The target is an anti-sigma regulatory factor (Ser/Thr protein kinase) from Thermomonosporaceae.

Target sequence: MNTDAGTRSTGRRKTTRTIGAAVSETSTDEPEHGWRVDLPGTAEAVSLLRGWVRLVLTDVPQHVDAFELIASEYGTNALWHTASGGPGGRIRVELGVTADRIRLAVHDDGAPTASSKWAPECPDDHGRGLMLVAALADEHGRHATPTGHVAWAAINR

Starting binder, a 79-residue minibinder: QKEEIEKLQKQIRKIFKEIEKLLPPDMSLEGIAFANLEKLNKKLLEKRLRAAKEFKKLMQRNKKKLEKRKKKEKKEKKQ

Predicted structure:
């Protein structure tokens, strides 16, 4: 299923070759701190994701509650509505903090395959999560990747 | 005051190492070692320490839950 193919076009984006995240001295598009977590697609992992967000954002307490909720909504969506919740499924999360912006991105494994029979009825999905993200974030979006989709949200500092 | 800050930094680094030891084989954390503790004041270090302790507890609980679930699944498959 095609999703929004929006091309992110920022002004001066520098191409920097680095080993490991957060090592480069970078343009304004790169985080001062970058954290990543790679999780199985389980409810227990989504619970850990909330705690991880609180740990990472201790320096930015005014936004931690918002990002904790956003991470929960995106993680739950990955769990219930994508192959991330099926056998071998993954949820990969990136959280970046710059002087100007905090950005959370949740990568999922894309649409469930026919061989994945994990997709039970989501027990209370009224679209409330997307409305919550729109209310909390200054920007948000979702786009396709080679291995699935990424859902992201950002709050300006 | 400098000794208190260094003690907090040492405690936080110790908990990060414990968190890394608690990681299940199907989970990875990157970037936690890049936390710049030297630039944080005492108040922020205290908050970081509390958050790290809570995350460690959460990981311990989830590890116990996963171990119980795996034991139950093995028993049911044998029967």
């Amino acid at each position: 299923m095609n999703t929004d193919a929006g091309t992110r076009s920022t002004g001066r984006r520098k191409t920097t070759r680095t080993i490991g995240a957060a090592v480069s001295e970078t343009s304004t598009d790169e985080p001062e701190h970058g954290w990543r977590v790679d999780l199985p697609g389980t409810a227990e992992a989504v619970s850990l994701l909330r705690g991880w967000v609180r740990l990472v954002l201790t320096d930015v307490p005014q936004h931690v509650d918002a990002f904790e909720l956003i991470a929960s909504e995106y993680g739950t969506n990955a769990l219930w509505h994508t192959a991330s919740g099926g056998p071998g499924g993954r949820i990969r999360v990136e959280l970046g903090v710059t002087a100007d912006r905090i950005r959370l991105a949740v990568h999922d494994d894309g649409a469930p395959t026919a061989s994945s029979k994990w997709a039970p009825e989501c027990p209370d999905d009224h679209g409330r999560g997307l409305m919550l993200v729109a209310a909390l974030a200054d920007e948000h979006g979702r786009h396709a990747t080679p291995t699935g989709h990424v859902a992201w949200a950002a709050i300006n500092r | 005051q400098k000794e208190e800050i260094e003690k907090l930094q040492k405690q936080i680094r110790k908990i990060f190492k414990e968190i890394e030891k608690l990681l299940p084989p199907d989970m990875s954390l990157e970037g936690i070692a890049f936390a710049n503790l030297e630039k944080l004041n005492k108040k922020l270090l205290e908050k970081r320490l509390r958050a790290a302790k809570e995350f460690k507890k959460l990981m311990q609980r989830n590890k116990k839950k996963l171990e119980k679930r795996k034991k139950k699944e093995k028993k049911e498959k044998k029967q």

Every structure here is predicted, and every verdict on binding is computed from those structures rather than measured.

Problem: Is the L29N+K47D design predicted to bind more strongly or more weakly than the starting binder?

Solution: Far more weakly. Leu29, on the binder's strand, rests against the target's Val37, whereas Asn29 only grazes it. Binder position 47 is marginal either way. The pose shifts, and the binder's Met27 leaves the target's Leu48. Putting a polar amide on a hydrophobic patch is the likelier cause, though the two substitutions are not separated. The starting binder remains the current lead.

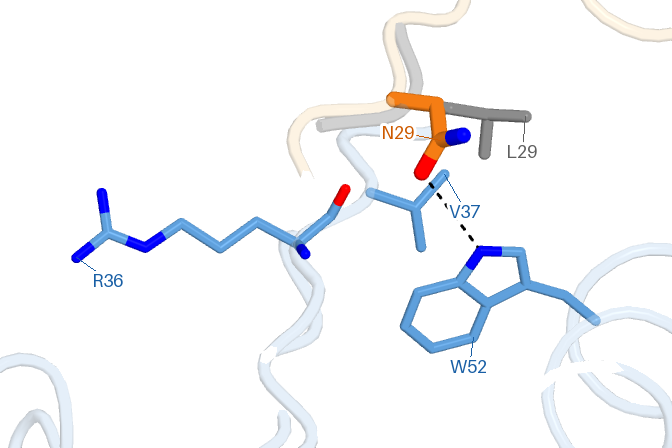
L29N beside the target's Arg36, Val37 and Trp52, with the old side chain gray, the new one orange and target residues blue. These views use one predicted model apiece and draw its polar contacts as dashes; the text goes by what most predictions agree on, which may be fewer bonds.

Problem: Does the binder bind better in the model with L58M+N62F?

Solution: Yes, better. Both positions lie on the binder's second helix, against the target's Leu48. Met58 adds a contact with the target's Gly51, while Phe62 spreads across the target's Pro40, Glu44, Ala45 and Leu48. The ring plausibly covers nonpolar surface that a small, polar asparagine cannot. The binder's Asp26 also gains a salt bridge to the target's Arg90. This design becomes the current lead.

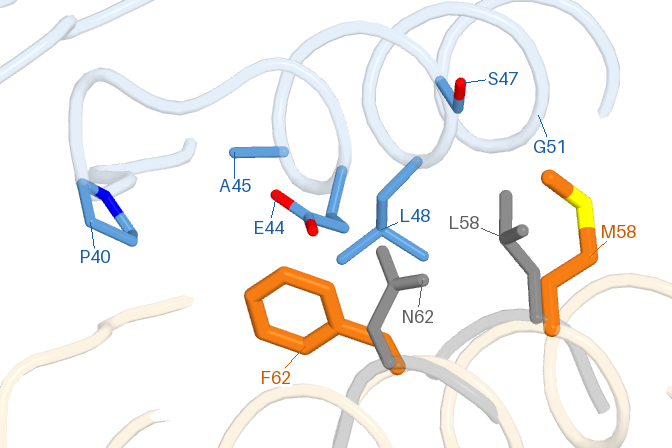
N62F and L58M near the target's Pro40, Glu44, Ala45, Leu48 and Gly51, with the old binder laid onto the new pose.

Problem: Should we expect E30D+A33G to leave binding intact, or change it?

Solution: Leave it intact, by prediction. On the binder's strand, the shorter Asp30 loses glutamate's salt bridge to the target's Arg36 but keeps the backbone hydrogen bond. In the following loop, Gly33 gives up alanine's contact with the target's Trp35. Neither side chain appears essential, and the current lead stays.

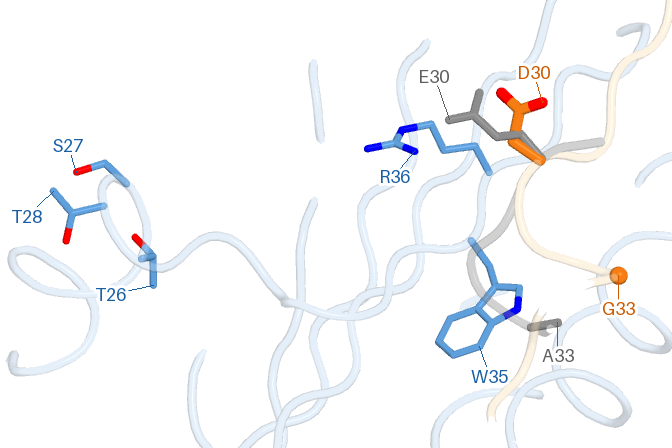
E30D and A33G with the target's Trp35 and Arg36.

Problem: Does P25N+M58Q count as a predicted downgrade from the current lead?

Solution: No, essentially a lateral move. Binder loop position 25 makes no lasting contact as either residue. The polar Gln58 only brushes the target's Leu48 and Gly51, where methionine sits snugly. That tolerance hints that Phe62 supplies most of the earlier gain. Neither substitution is kept.

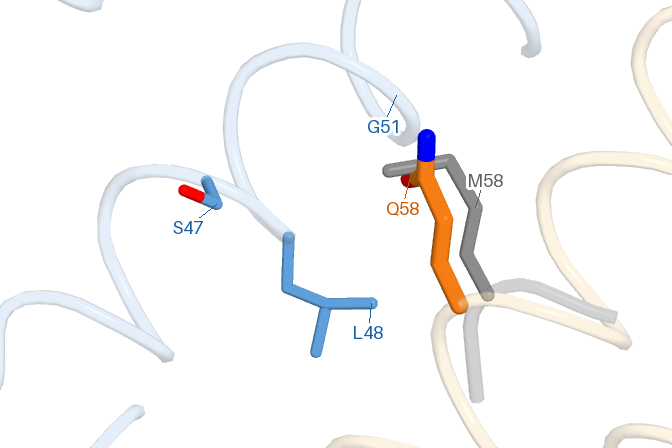
M58Q beside the target's Ser47, Leu48 and Gly51.

Problem: Is E30H+L40N a stronger or weaker binder in the model?

Solution: Neither, about on par with the current lead. The binder's His30 keeps the backbone bond and still leans on the target's Arg36, without the salt bridge. In the binder's loop, Asn40 largely gives up leucine's contact with the target's Asp59. Both lost interactions seem dispensable, and the lead is unchanged.

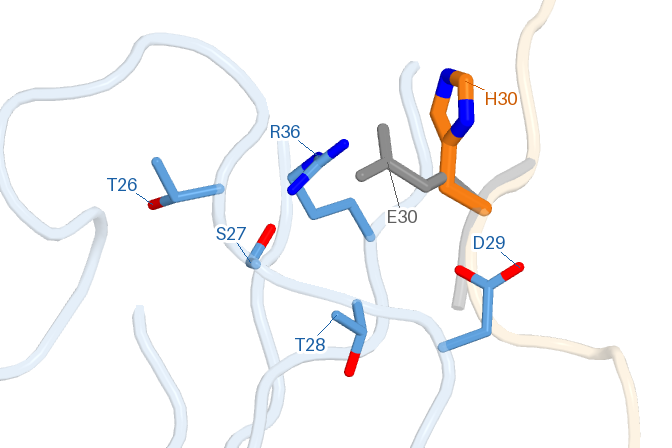
E30H with the target's Arg36 and Thr26 through Asp29.

Problem: Does L40R+F62I improve predicted binding?

Solution: No, it makes it worse. The binder's Arg40 loses touch with the target's Asp59, despite their opposite charges. Ile62 still meets the target's Glu44 and Leu48 but no longer covers Pro40 or Ala45, and the pose shifts. Since the previous design tolerates loosening position 40, the missing ring is the stronger suspect. We keep the current lead.

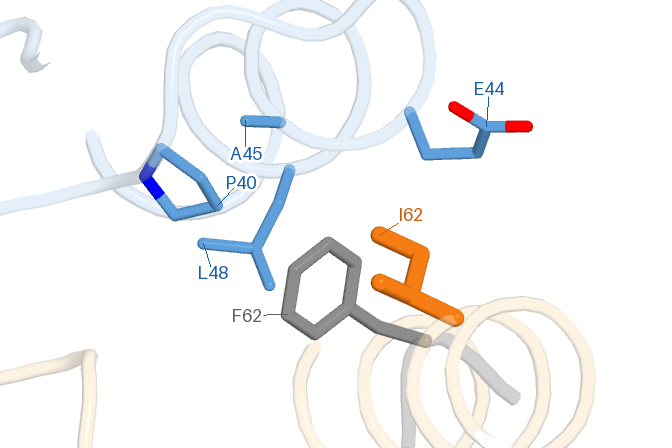
F62I against the target's Pro40, Glu44, Ala45 and Leu48.

Problem: Is E30I+L44E expected to preserve binding, or alter it?

Solution: Preserve it. The binder's Ile30 holds the target's Arg36 through the backbone alone. On the second helix, Glu44 has only a glancing contact with the target's Asp59, perhaps because like charges repel, and the binder's Leu40 lets go of that residue too. Nonpolar contact with this aspartate seems to count for little. Neither substitution carries forward.

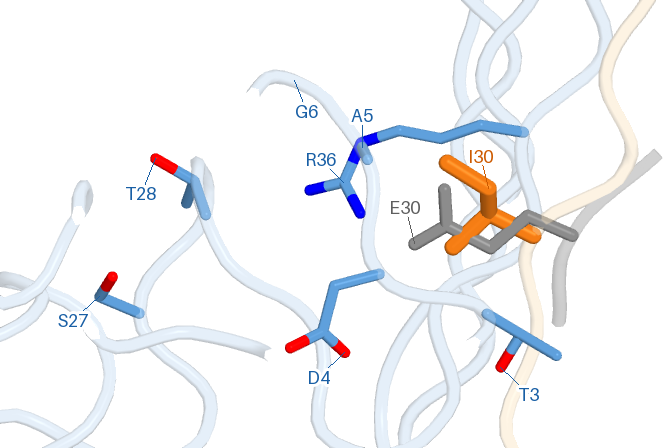
E30I with the target's Arg36, Ser27 and Thr28.

Problem: Should R48K+L66E be considered a downgrade in the model?

Solution: No, an upgrade. On the binder's second helix, Arg48 hydrogen-bonds to the target's Thr58 and Leu55 backbone and forms a salt bridge with Asp59. Lys48 instead bonds to the backbones of both Leu55 and Val56 and lies against Thr58. These target residues end a helix, where free carbonyls welcome a positive group, which may explain the gain. The binder's Glu66 only skims the target's Pro40, but its share is unknown. Both substitutions enter the current lead.

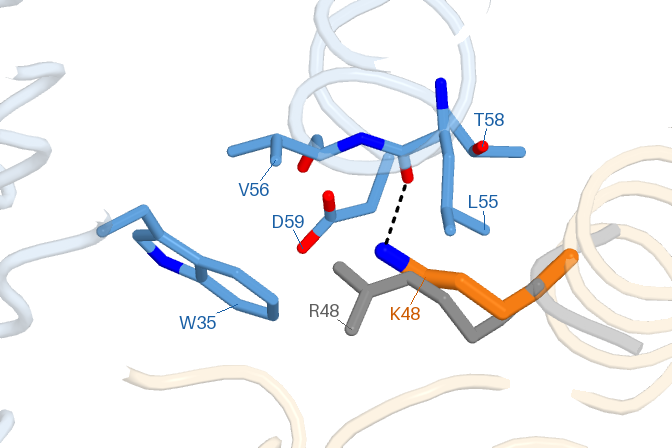
R48K near the target's Leu55, Val56, Thr58 and Asp59.

Problem: Is K48R+M59Y predicted to be stronger or weaker than the current lead?

Solution: Far weaker. The binder's Arg48 returns to the target's Thr58 and Asp59, abandoning lysine's backbone bonds. Tyr59, on the same helix, touches the target's Leu48 just as methionine does. Farther away, the binder's Asp26 and Ser28 lose backbone hydrogen bonds to the target's Arg90 and Asp38. Earlier leads accommodate Arg48, so the bulky tyrosine may be disturbing the fit, though it is never tested alone. The current lead holds.

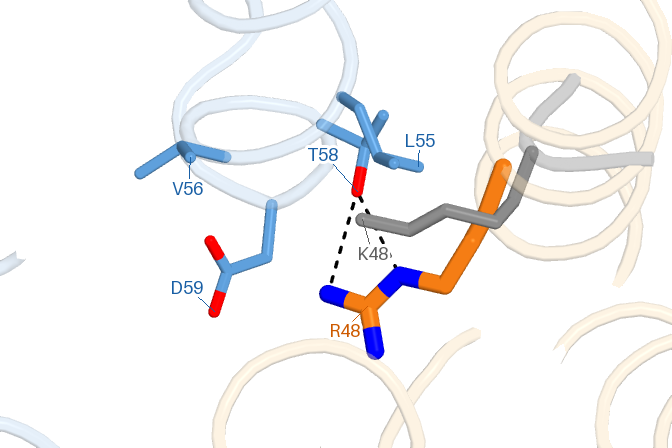
K48R with the target's Leu55, Val56, Thr58 and Asp59.

Problem: Does the model favor G31K+F55M over the current lead?

Solution: No, predicted binding is worse. On the binder's second helix, Met55 touches the same target residues as phenylalanine: Leu48, Gly51, Trp52 and Leu55. Just past the strand, Lys31 hardly meets the target, and the binder's Leu29 comes off the target's Val37. A flat ring may fill the patch better, or the loop may need glycine's flexibility, but the contacts do not settle which. Both substitutions are dropped.

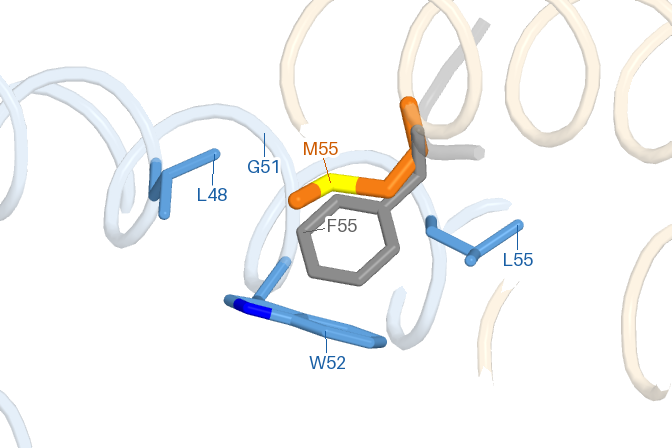
F55M against the target's Leu48, Gly51, Trp52 and Leu55.

Problem: Should we expect S28D+F34E to change binding?

Solution: No, the prediction leaves it intact. Binder strand position 28 pairs with the target's Asp38 through the backbone, which aspartate does as readily as serine. Loop position 34 has no lasting target contact before or after. That probably explains why two added negative charges matter so little, and the lead stays as it is.

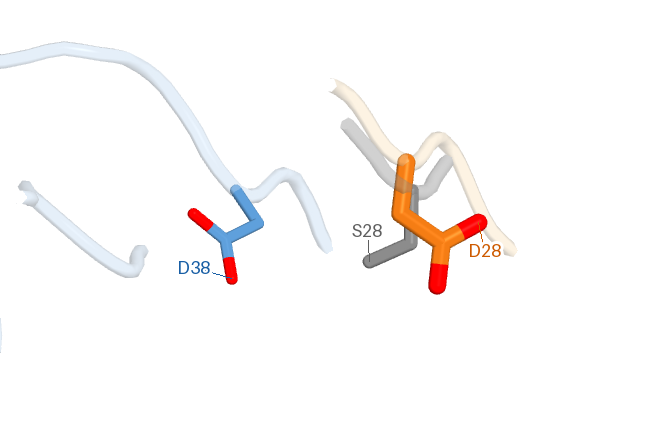
S28D beside the target's Asp38.

Problem: Is I32V+L40F a predicted step down from the current lead?

Solution: No, a step sideways. Both are binder loop positions. Ile32 has no firm target contact, and the smaller Val32 merely brushes the target's Trp35 and Trp52. Phe40 rests on the target's Asp59 as leucine does. With little new surface apparently covered, the current lead remains.

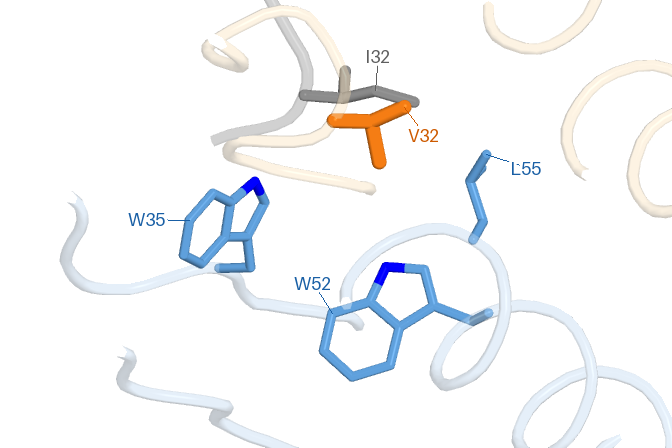
I32V near the target's Trp35, Trp52 and Leu55.

Problem: Does A52M+F62R give stronger or weaker modelled binding?

Solution: Much weaker. On the binder's second helix, Met52 reaches the target's Leu55, while the binder's Phe16 loses its contact there. Arg62 keeps only the target's Glu44, leaving Pro40, Ala45 and Leu48. Alongside the isoleucine result, this suggests the site wants a broad nonpolar ring more than a complementary charge, though crowding by Met52 could contribute. We stay with the current lead.

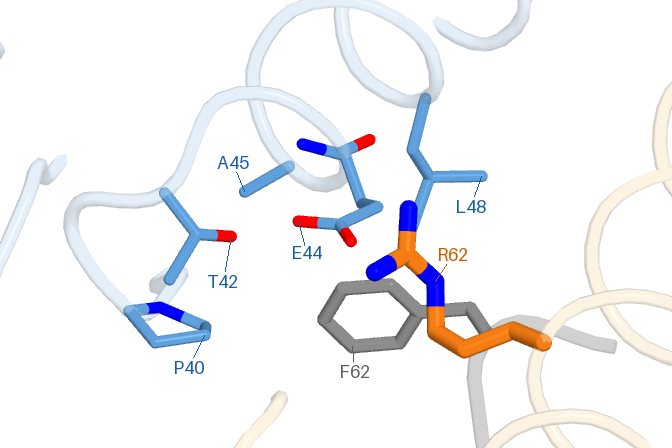
F62R with the target's Pro40, Glu44, Ala45 and Leu48.

Problem: Is the binder predicted to bind better with I32L+A35M?

Solution: Yes, better. Neither original loop residue holds the target steadily. Now Leu32 settles on the target's Leu55, and Met35 reaches the target's Trp35 and Val56. The binder's Gly31 also gains a backbone hydrogen bond to that tryptophan. The loop appears to cover hydrophobic surface previously left open, although the credit cannot be divided. This becomes the current lead.

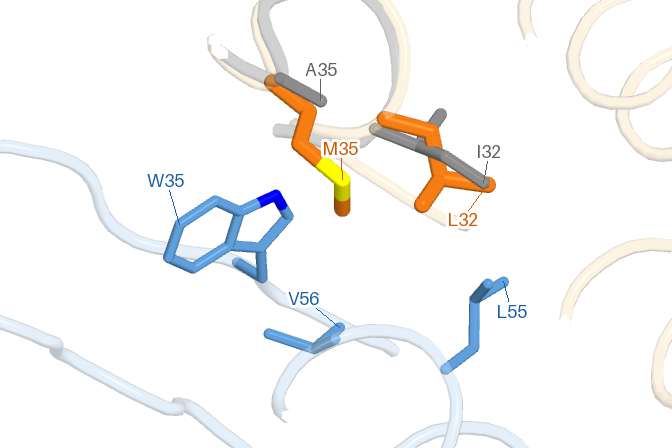
I32L and A35M against the target's Trp35, Leu55 and Val56.

Problem: Is D26G+E30Y expected to leave binding intact, or shift it?

Solution: Leave it intact. In the loop before the binder's strand, Gly26 loses the salt bridge to the target's Arg90, and on the strand, Tyr30 loses the one to the target's Arg36. Both retain their backbone hydrogen bonds, and the tyrosine lies against Arg36. Backbone pairing seems to matter more than charge here. The lead does not change.

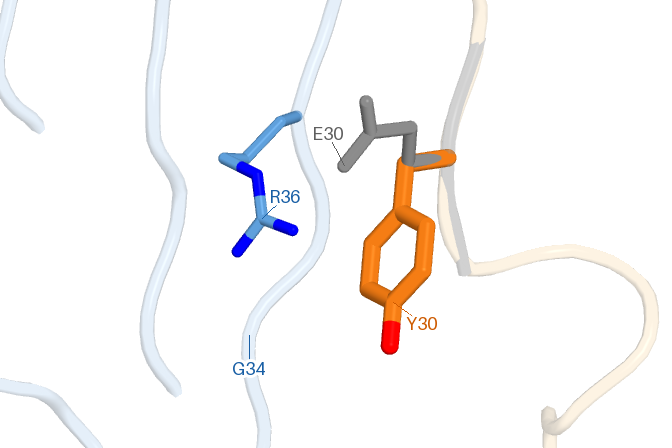
E30Y beside the target's Gly34 and Arg36.

Problem: Would E30Y+K65V be a downgrade, as modelled?

Solution: No, another lateral move. The binder's Tyr30 again keeps its backbone bond and side-chain contact with the target's Arg36. On the second helix, Val65 sits against the target's Glu44, which lysine only grazes. A small nonpolar contact on an acidic residue presumably offers little, and the current lead stands.

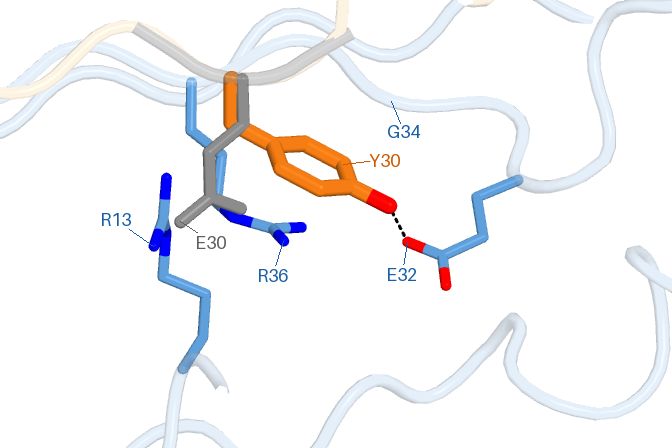
E30Y near the target's Glu32, Gly34 and Arg36, with the old binder laid onto the new pose.

The best design overall carries I32L+A35M+R48K+L58M+N62F+L66E. Its predicted binding is far better than the starting binder's, and its modelled interface is confident.

Final sequence: QKEEIEKLQKQIRKIFKEIEKLLPPDMSLEGLAFMNLEKLNKKLLEKKLRAAKEFKKMMQRFKKKEEKRKKKEKKEKKQ

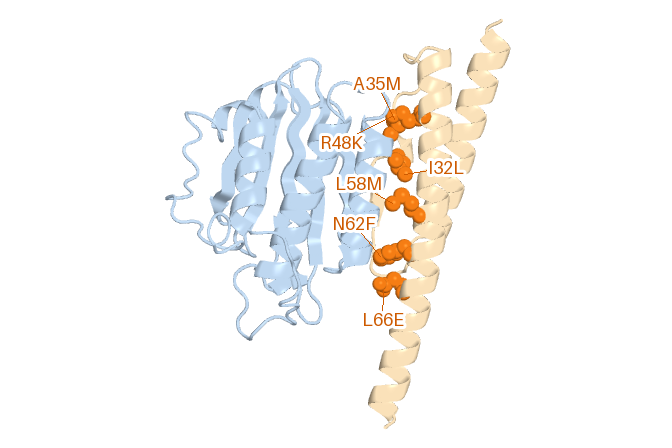
The final complex, with the target pale blue, the binder pale orange and side chains that differ from the start as orange spheres.

The predictions favor a binder that pairs with the target's strand and covers the neighboring hydrophobic helix face. Binder positions 28 and 30 bond through their backbones to the target's Asp38 and Arg36 and accept every side chain tried. Between them, position 29 appears to need a nonpolar residue such as leucine against the target's Val37.

On the binder's second helix, the predictions favor phenylalanine at 62, spanning the target's Pro40 to Leu48, and at 55, over the target's Leu48 to Leu55. They also favor methionine at 59, and lysine at 48 to meet the backbone of the target's Leu55 and Val56. In the binder's loop, they favor keeping Gly31 and placing leucine at 32 and methionine at 35 over the target's Trp35, Leu55 and Val56.

Since substitutions come in pairs, each preference is an inference. The ones to avoid are a polar residue at binder position 29, loss of the ring at 62 or possibly 55, and probably a bulky aromatic at 59. Salt bridges to the target's Arg36 and Arg90 add little predicted binding.